Student: The target is a DUF4314 domain-containing protein, with this sequence: MKNRHTVVEALRALEGKRVELVEMKDPYTKLKPGTKGTVAFVDDMGTLHVDWDTGSKLGLVHGEDDYRVIK

The starting antibody Fv, numbered sequentially along each chain, is: VH: EVQLVESGAEVVKPGASVKMSCKASGYTFTRYWIHWIKQTPGQGLEWIGAIHPGSGRTSYTQKFKVKATLTSDKSSSTAYMQLSSLTSEDSAVYFCARGHPRSPDIMEYWGQGTSVTVSS VL: DIVMTQSPASLTVSLGQRATISCRASKSFSEDSEDILHWYQQRPGQPPKLLIYLVDSLESGVPARFNGSGSGTDFTLNIHPVEEEDAATYYCQHFYKDLITFGSGTKLEIK

Predicted structure:
Amino acid sequence: MKNRHTVVEALRALEGKRVELVEMKDPYTKLKPGTKGTVAFVDDMGTLHVDWDTGSKLGLVHGEDDYRVIK
Amino acid sequence: EVQLVESGAEVVKPGASVKMSCKASGYTFTRYWIHWIKQTPGQGLEWIGAIHPGSGRTSYTQKFKVKATLTSDKSSSTAYMQLSSLTSEDSAVYFCARGHPRSPDIMEYWGQGTSVTVSS
Amino acid sequence: DIVMTQSPASLTVSLGQRATISCRASKSFSEDSEDILHWYQQRPGQPPKLLIYLVDSLESGVPARFNGSGSGTDFTLNIHPVEEEDAATYYCQHFYKDLITFGSGTKLEIK
């Protein structure tokens, strides 16, 4: 069973990767599905800090928001 | 609850440096960006930069990249700003502010401001 | 770089009337850019206080008489009805990637 520290360490492999938003249920969901960005860093709570191509820095919360890694 | 308490007023000579502090309480210090904002009479508000204490990452407006240095101390939950090579144009009130957890550009909580006066 | 110009620089409004404050961006970044604009109130001797985020969303505890609107390069803060406590300077704030820019400010006085 993975704990939060193990999950966060795995997520940090995404730093520098491109991601695509699939769905975000947060009230701050002005980003549209299909919006793309680059993961700048992952914090200790598992939030992906993303530099979105639209200019936003809205954070992705792993396990709550749906996204995909783009090759 | 959430508080940002800034260090006291400074009167300094031209050419000196000053380091001011922003002590955070009521939340997990390492999870949130801390912004620094300059206010001068008649010029309003200027964003200087921000620091993320948990990662140590910083961002600065081009104008302030040489003038300002942002640091933090996790153990005391305190953010710092050092201004170097002071001139009269650096006389201002300097605010710290905490960013929103999801949208770090939204500055929900502000310190009371630190007044810096550069006098000959 | 972007310049955020507010108009008017100063206005005086009778108690109970409407105050309208404009904030204009000097350029738009792209068709796909998100409108990330916030409004702050600063009463004399106090730090700024967040009023409205993301153009039109009221911050918790902010009265419904504050209303934000706009898109693209043109944004508006409306205060109706104006009350004594609204005497303050109002700033817009634009955000795009790493660029945070405050507007020039609008001083509101009540007569």

Tutor: Every structure and every effect on binding here is a computer prediction, not a measurement.

Student: What does Y to F at position 53 of VL do?

Tutor: Predicted binding is essentially unchanged. Both rings rest against target Y28 from this framework position, so the hydroxyl seems dispensable. The starting design remains the baseline.

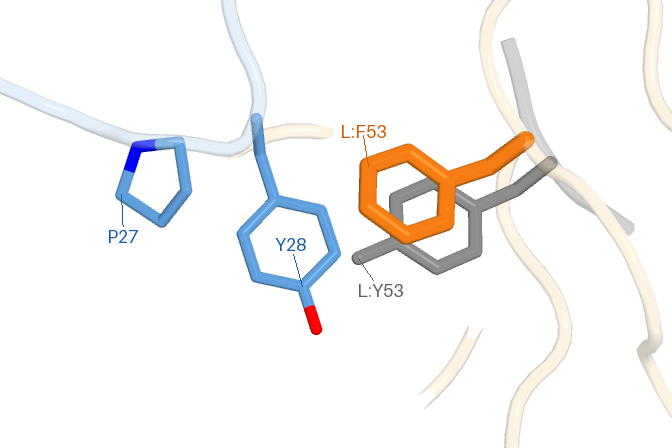
VL Y to F at position 53 is shown with target P27 and Y28, with the old side chain gray, the new one orange and target residues blue. These views use one predicted model apiece and draw its polar contacts as dashes; the text counts only contacts that most of the models share.

Student: And S to A at position 33 of VL?

Tutor: This is predicted to improve binding, and it joins the baseline. Either residue, in CDR-L1, only grazes target T54, so the contacts don't explain the gain.

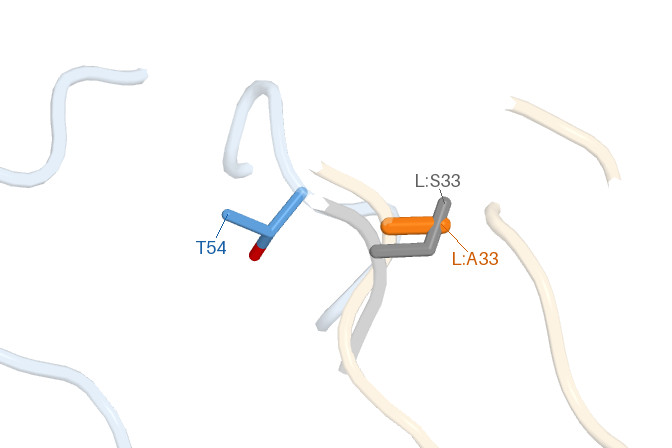
VL S to A at position 33 is shown with target T54.

Student: What about Y to T at position 96 of VL?

Tutor: The predicted effect is negative, so Y stays. Its ring in CDR-L3 lies against target G55, whereas T just brushes T54 and G55. Glycine leaves its backbone exposed, and a broad ring probably covers that better than a short branch.

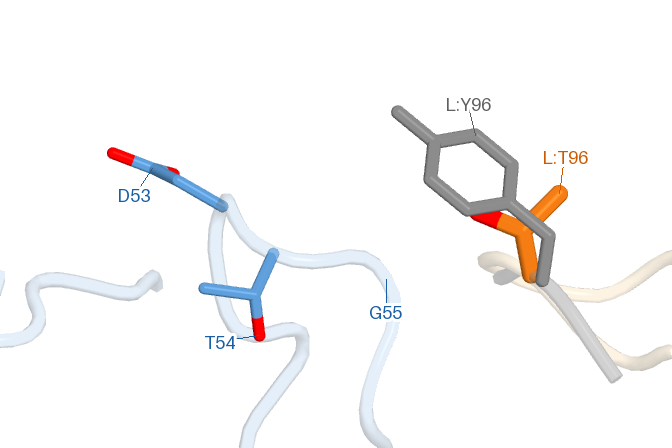
VL Y to T at position 96 is shown with target D53, T54 and G55.

Student: How does D to L at position 32 of VL fare?

Tutor: It makes no clear difference to predicted binding and is not kept. In CDR-L1, D skims target T54, and L skims D53 and T54, perhaps too lightly for charge or hydrophobicity to matter. Elsewhere, VH R102 loses a salt bridge to target E64.

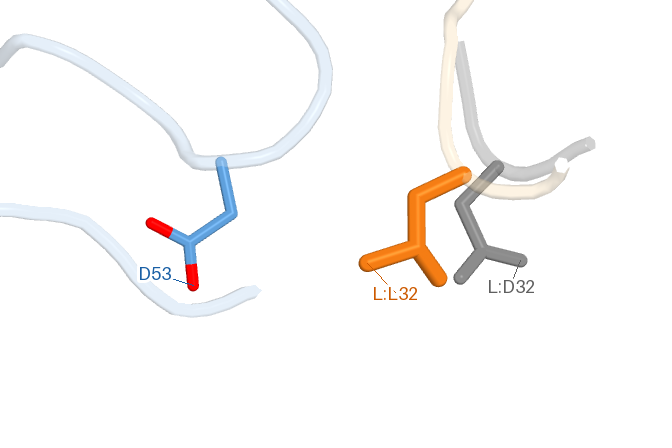
VL D to L at position 32 is shown with target D53.

Student: What happens with A to G at position 33 of VL?

Tutor: This replacement is predicted to impair binding, so A stays. The faint contact with target T54 disappears, and although VL D32 now leans on T54, VL E34 loses its backbone hydrogen bond to that residue. Glycine may loosen a loop that both S and A hold in shape.

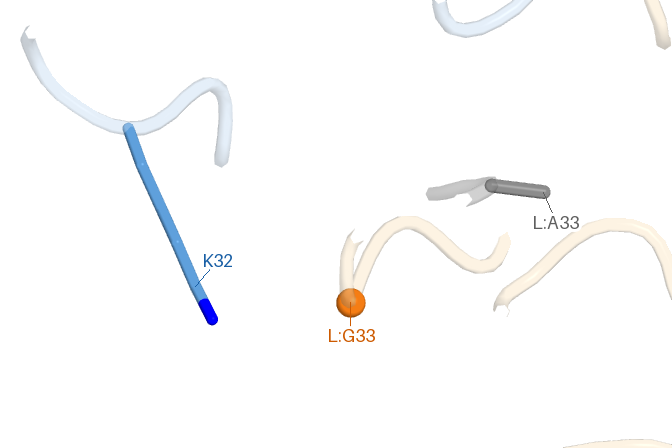
VL A to G at position 33 is shown with target K32, with the old binder overlaid on the new pose.

Student: And R to K at position 102 of VH?

Tutor: The predicted effect is neutral, and R is retained. From CDR-H3, R contacts target D26 and V61, pairs its backbone with G59, and forms salt bridges to D26, E64 and D65. K keeps all but the E64 bridge, while VL L54 loses its packing with target K30. Either long, positive side chain appears to suit this acidic patch.

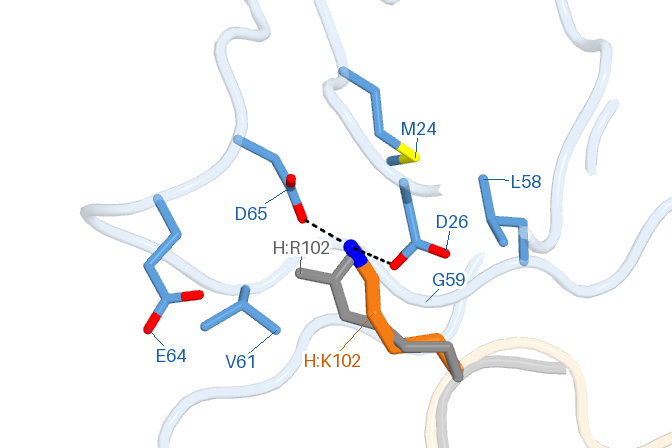
VH R to K at position 102 is shown with target residues including D26, G59, V61, E64 and D65.

Student: What does L to T at position 54 of VL bring?

Tutor: Predicted binding holds about level, so the baseline stands. L, in CDR-L2, touches target Y28, T29 and K30. The smaller T keeps only K30, including the hydrogen bond from its own backbone, and VH R102 loses its bridge to target E64. The extra reach of L looks optional.

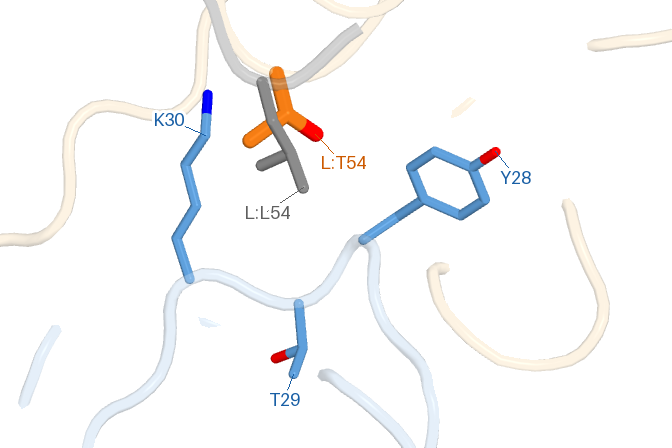
VL L to T at position 54 is shown with target Y28, T29 and K30.

Student: What about R to T at position 57 of VH?

Tutor: The effect on predicted binding is negative, and R stays. Both residues meet target F41 from CDR-H2, but only R hydrogen-bonds to the backbone of A40. T is probably too short to do everything R does along this strand.

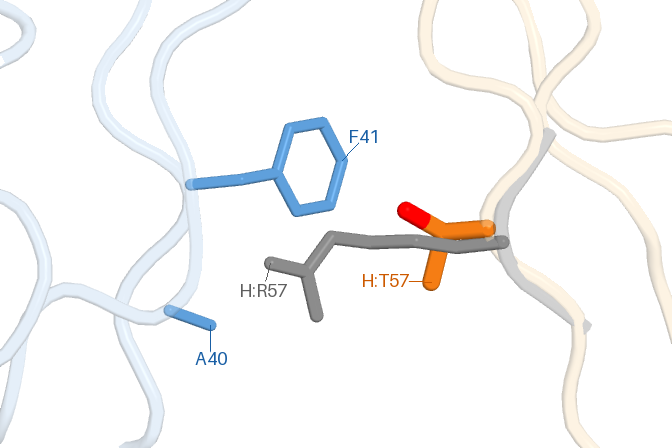
VH R to T at position 57 is shown with target A40 and F41.

Student: How about F to W at position 95 of VL?

Tutor: It is predicted to impair binding severely and is dropped. F sits against target S56 and K57 in CDR-L3. With W, the complex cannot be modelled reliably, so there are no new contacts to interpret. The larger ring may simply not fit.

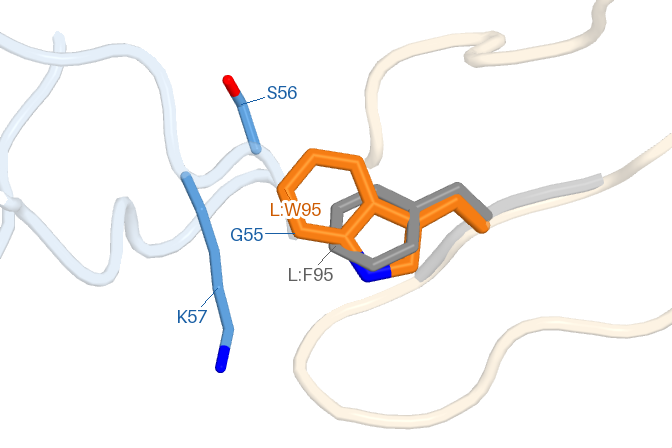
VL F to W at position 95 is shown with target G55, S56 and K57.

Student: And I to K at position 36 of VL?

Tutor: The predicted effect is strongly negative, so I is kept. This CDR-L1 residue nestles against target S56, and with K no trustworthy arrangement emerges. Burying a charge near target K30 and K57 could be costly, though that is conjecture.

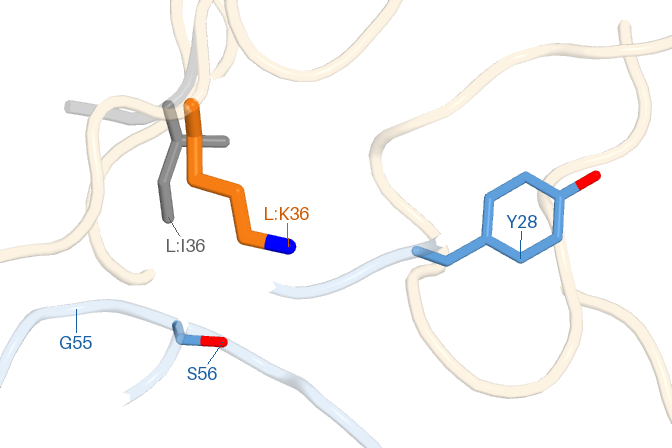
VL I to K at position 36 is shown with target Y28, G55 and S56.

Student: What comes of Y to R at position 96 of VL?

Tutor: R is predicted to impair binding and is set aside. It hydrogen-bonds to the backbone of target T54 but gives up the ring's contact with G55, and VL F95 loses touch with target S56. As with T, the likely cost is uncovering G55, which the new bond does not repay.

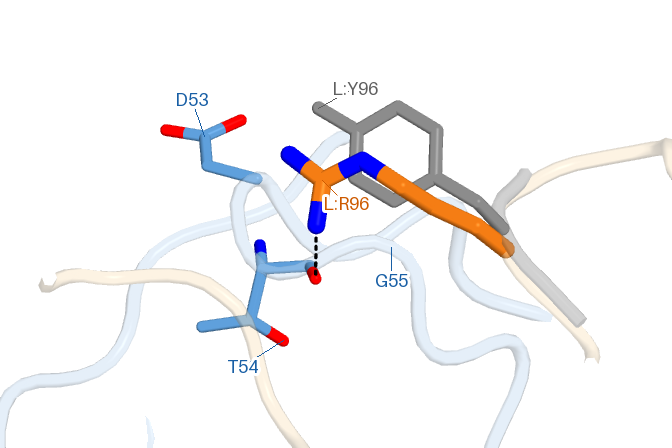
VL Y to R at position 96 is shown with target D53, T54 and G55.

Student: What about F to Q at position 95 of VL?

Tutor: The predicted effect is positive, and Q enters the baseline alongside VL A33. The ring's packing with target S56 and K57 gives way to a hydrogen bond to the backbone of G55. The gain comes even though VL D98 now lies near the like charge of target D51. Considering W as well, I infer that this spot prefers a slim polar group to bulk.

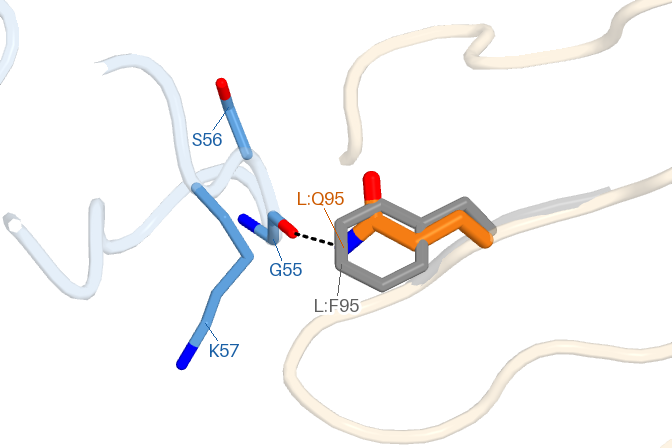
VL F to Q at position 95 is shown with target G55, S56 and K57.

Student: And E to D at position 34 of VL?

Tutor: No real change in binding is predicted, so E remains. Both pair their backbone with that of target T54 from CDR-L1. D adds another hydrogen bond and closer contact with T54, to no evident benefit, suggesting that the shared backbone bond matters more.

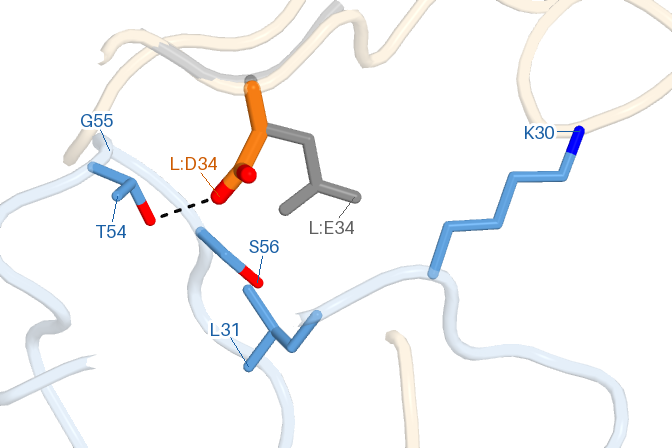
VL E to D at position 34 is shown with target K30, L31, T54, G55 and S56.

Student: What does P to F at position 101 of VH do?

Tutor: It is predicted to improve binding and is carried forward. P has no lasting target contact, while F extends from CDR-H3 onto target V61, plausibly covering spare hydrophobic surface. VH H52 also gains contact with target D43 and H49, and VH R102 with M24.

Meanwhile, VH R57 loses its bond to target A40, VH R102 its side-chain bond to G59, and VL K97 its packing with G55. The ring may therefore be only part of the reason, and the A40 bond is apparently not essential.

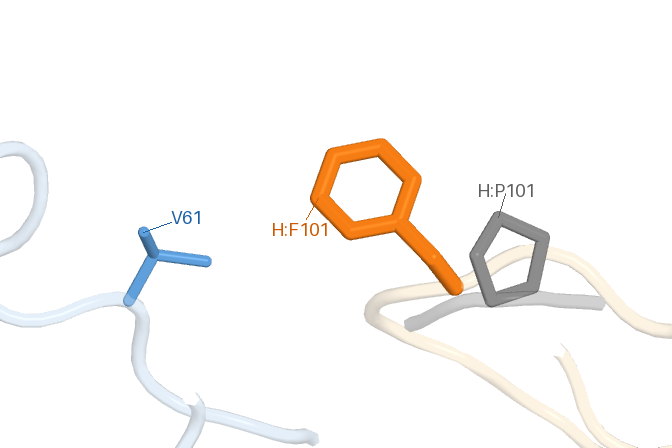
VH P to F at position 101 is shown with target V61.

Student: And P to F at position 104 of VH?

Tutor: The predicted effect is negligible, so P stays. Either residue lies along target K57 from CDR-H3. VH K74 gains a salt bridge to target D44, and VH R102 gains contact with L58 and G59. However, VH S103, VH E108 and VL L54 lose interactions with target Y28, so gains and losses may cancel.

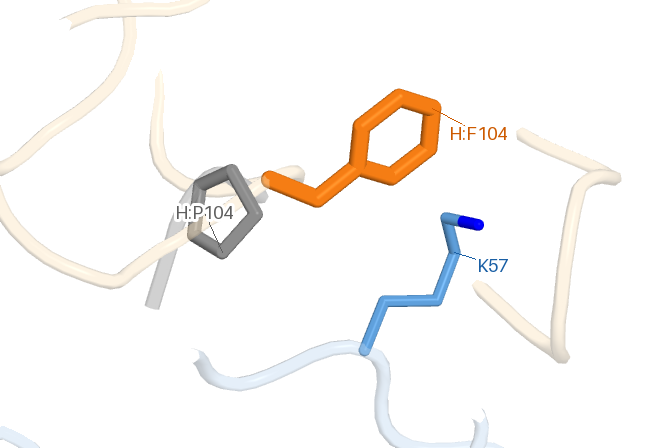
VH P to F at position 104 is shown with target K57.

Student: How does R to W at position 102 of VH turn out?

Tutor: The predicted effect is negative and large, so R is kept. W preserves the contacts with target D26 and V61 and the backbone bond to G59, and VL K97 regains its packing with G55. But the M24 contact goes, along with the salt bridges to D26, E64 and D65. Since K was tolerated, positive charge is probably what this patch needs.

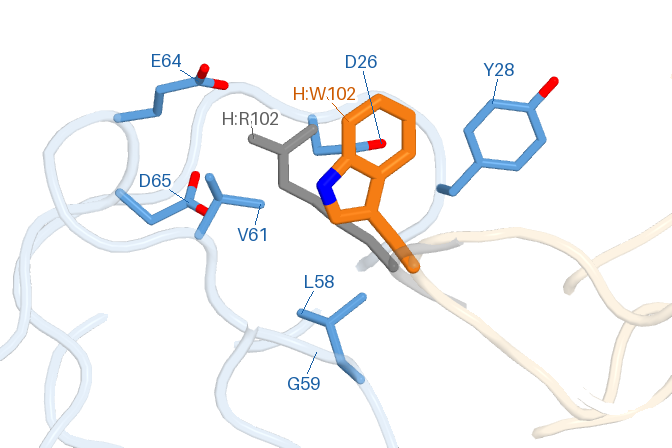
VH R to W at position 102 is shown with target residues including D26, G59, V61, E64 and D65.

Student: What about S to Y at position 103 of VH?

Tutor: It is predicted to impair binding, and S stays. This small CDR-H3 residue hydrogen-bonds to the backbone of target Y28, whereas Y presses against L58 instead. VH R57 recovers its bond to target A40, but VH E108 and VL L54 lose their hold on Y28, and VH H52 its packing with D43. The bulky ring seems to disturb the network around Y28.

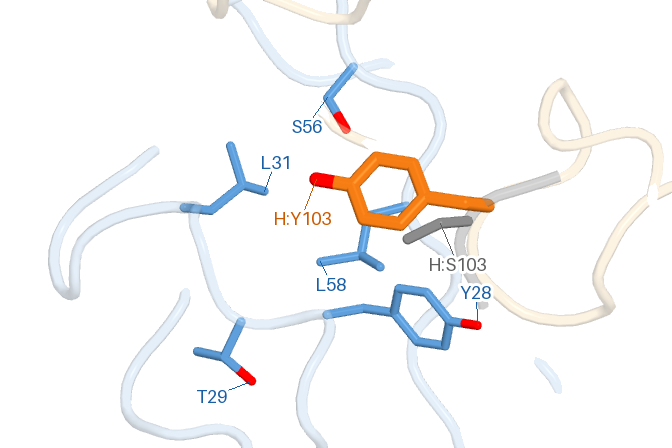
VH S to Y at position 103 is shown with target Y28, T29, L31, S56 and L58.

Student: Which design is best overall?

Tutor: The one combining S to A at position 33 of VL, F to Q at position 95 of VL, and P to F at position 101 of VH. It is predicted to improve binding greatly over the start, though confidence in its modelled interface is only moderate.

Its sequence is: VH: EVQLVESGAEVVKPGASVKMSCKASGYTFTRYWIHWIKQTPGQGLEWIGAIHPGSGRTSYTQKFKVKATLTSDKSSSTAYMQLSSLTSEDSAVYFCARGHFRSPDIMEYWGQGTSVTVSS VL: DIVMTQSPASLTVSLGQRATISCRASKSFSEDAEDILHWYQQRPGQPPKLLIYLVDSLESGVPARFNGSGSGTDFTLNIHPVEEEDAATYYCQHQYKDLITFGSGTKLEIK

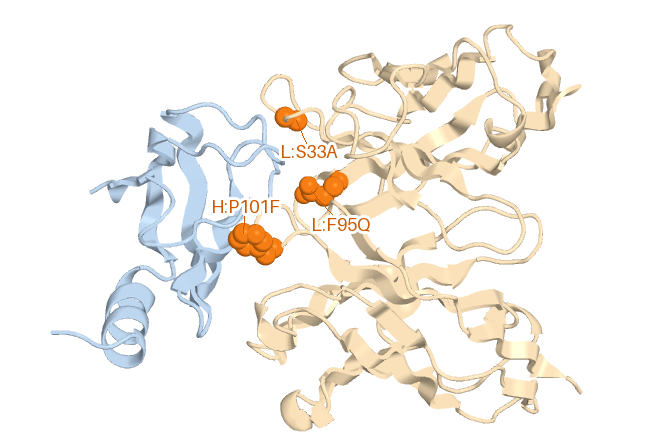
The whole final complex is shown with the target pale blue, the binder pale orange and the side chains that differ from the start as orange spheres.

Student: So what does this target want from a binder?

Tutor: The predictions favor a long, positive side chain at VH 102 for the acidic patch of target D26, E64 and D65, with an aromatic ring at VH 101 against target V61. Around target Y28, they favor a small hydrogen-bonding residue at VH 103 and accept Y or F at VL 53. Against target F41, they prefer the long R at VH 57, which works beside VH W33 and H52.

Along target T54 to K57, they favor a slim polar Q at VL 95, a ring at VL 96, hydrophobic I at VL 36, and A at VL 33 beside the backbone bond from VL 34. They argue against bulky rings at VL 95, VH 102 and VH 103, lysine at VL 36, glycine at VL 33, and shortening VH 57 or trading away the ring at VL 96.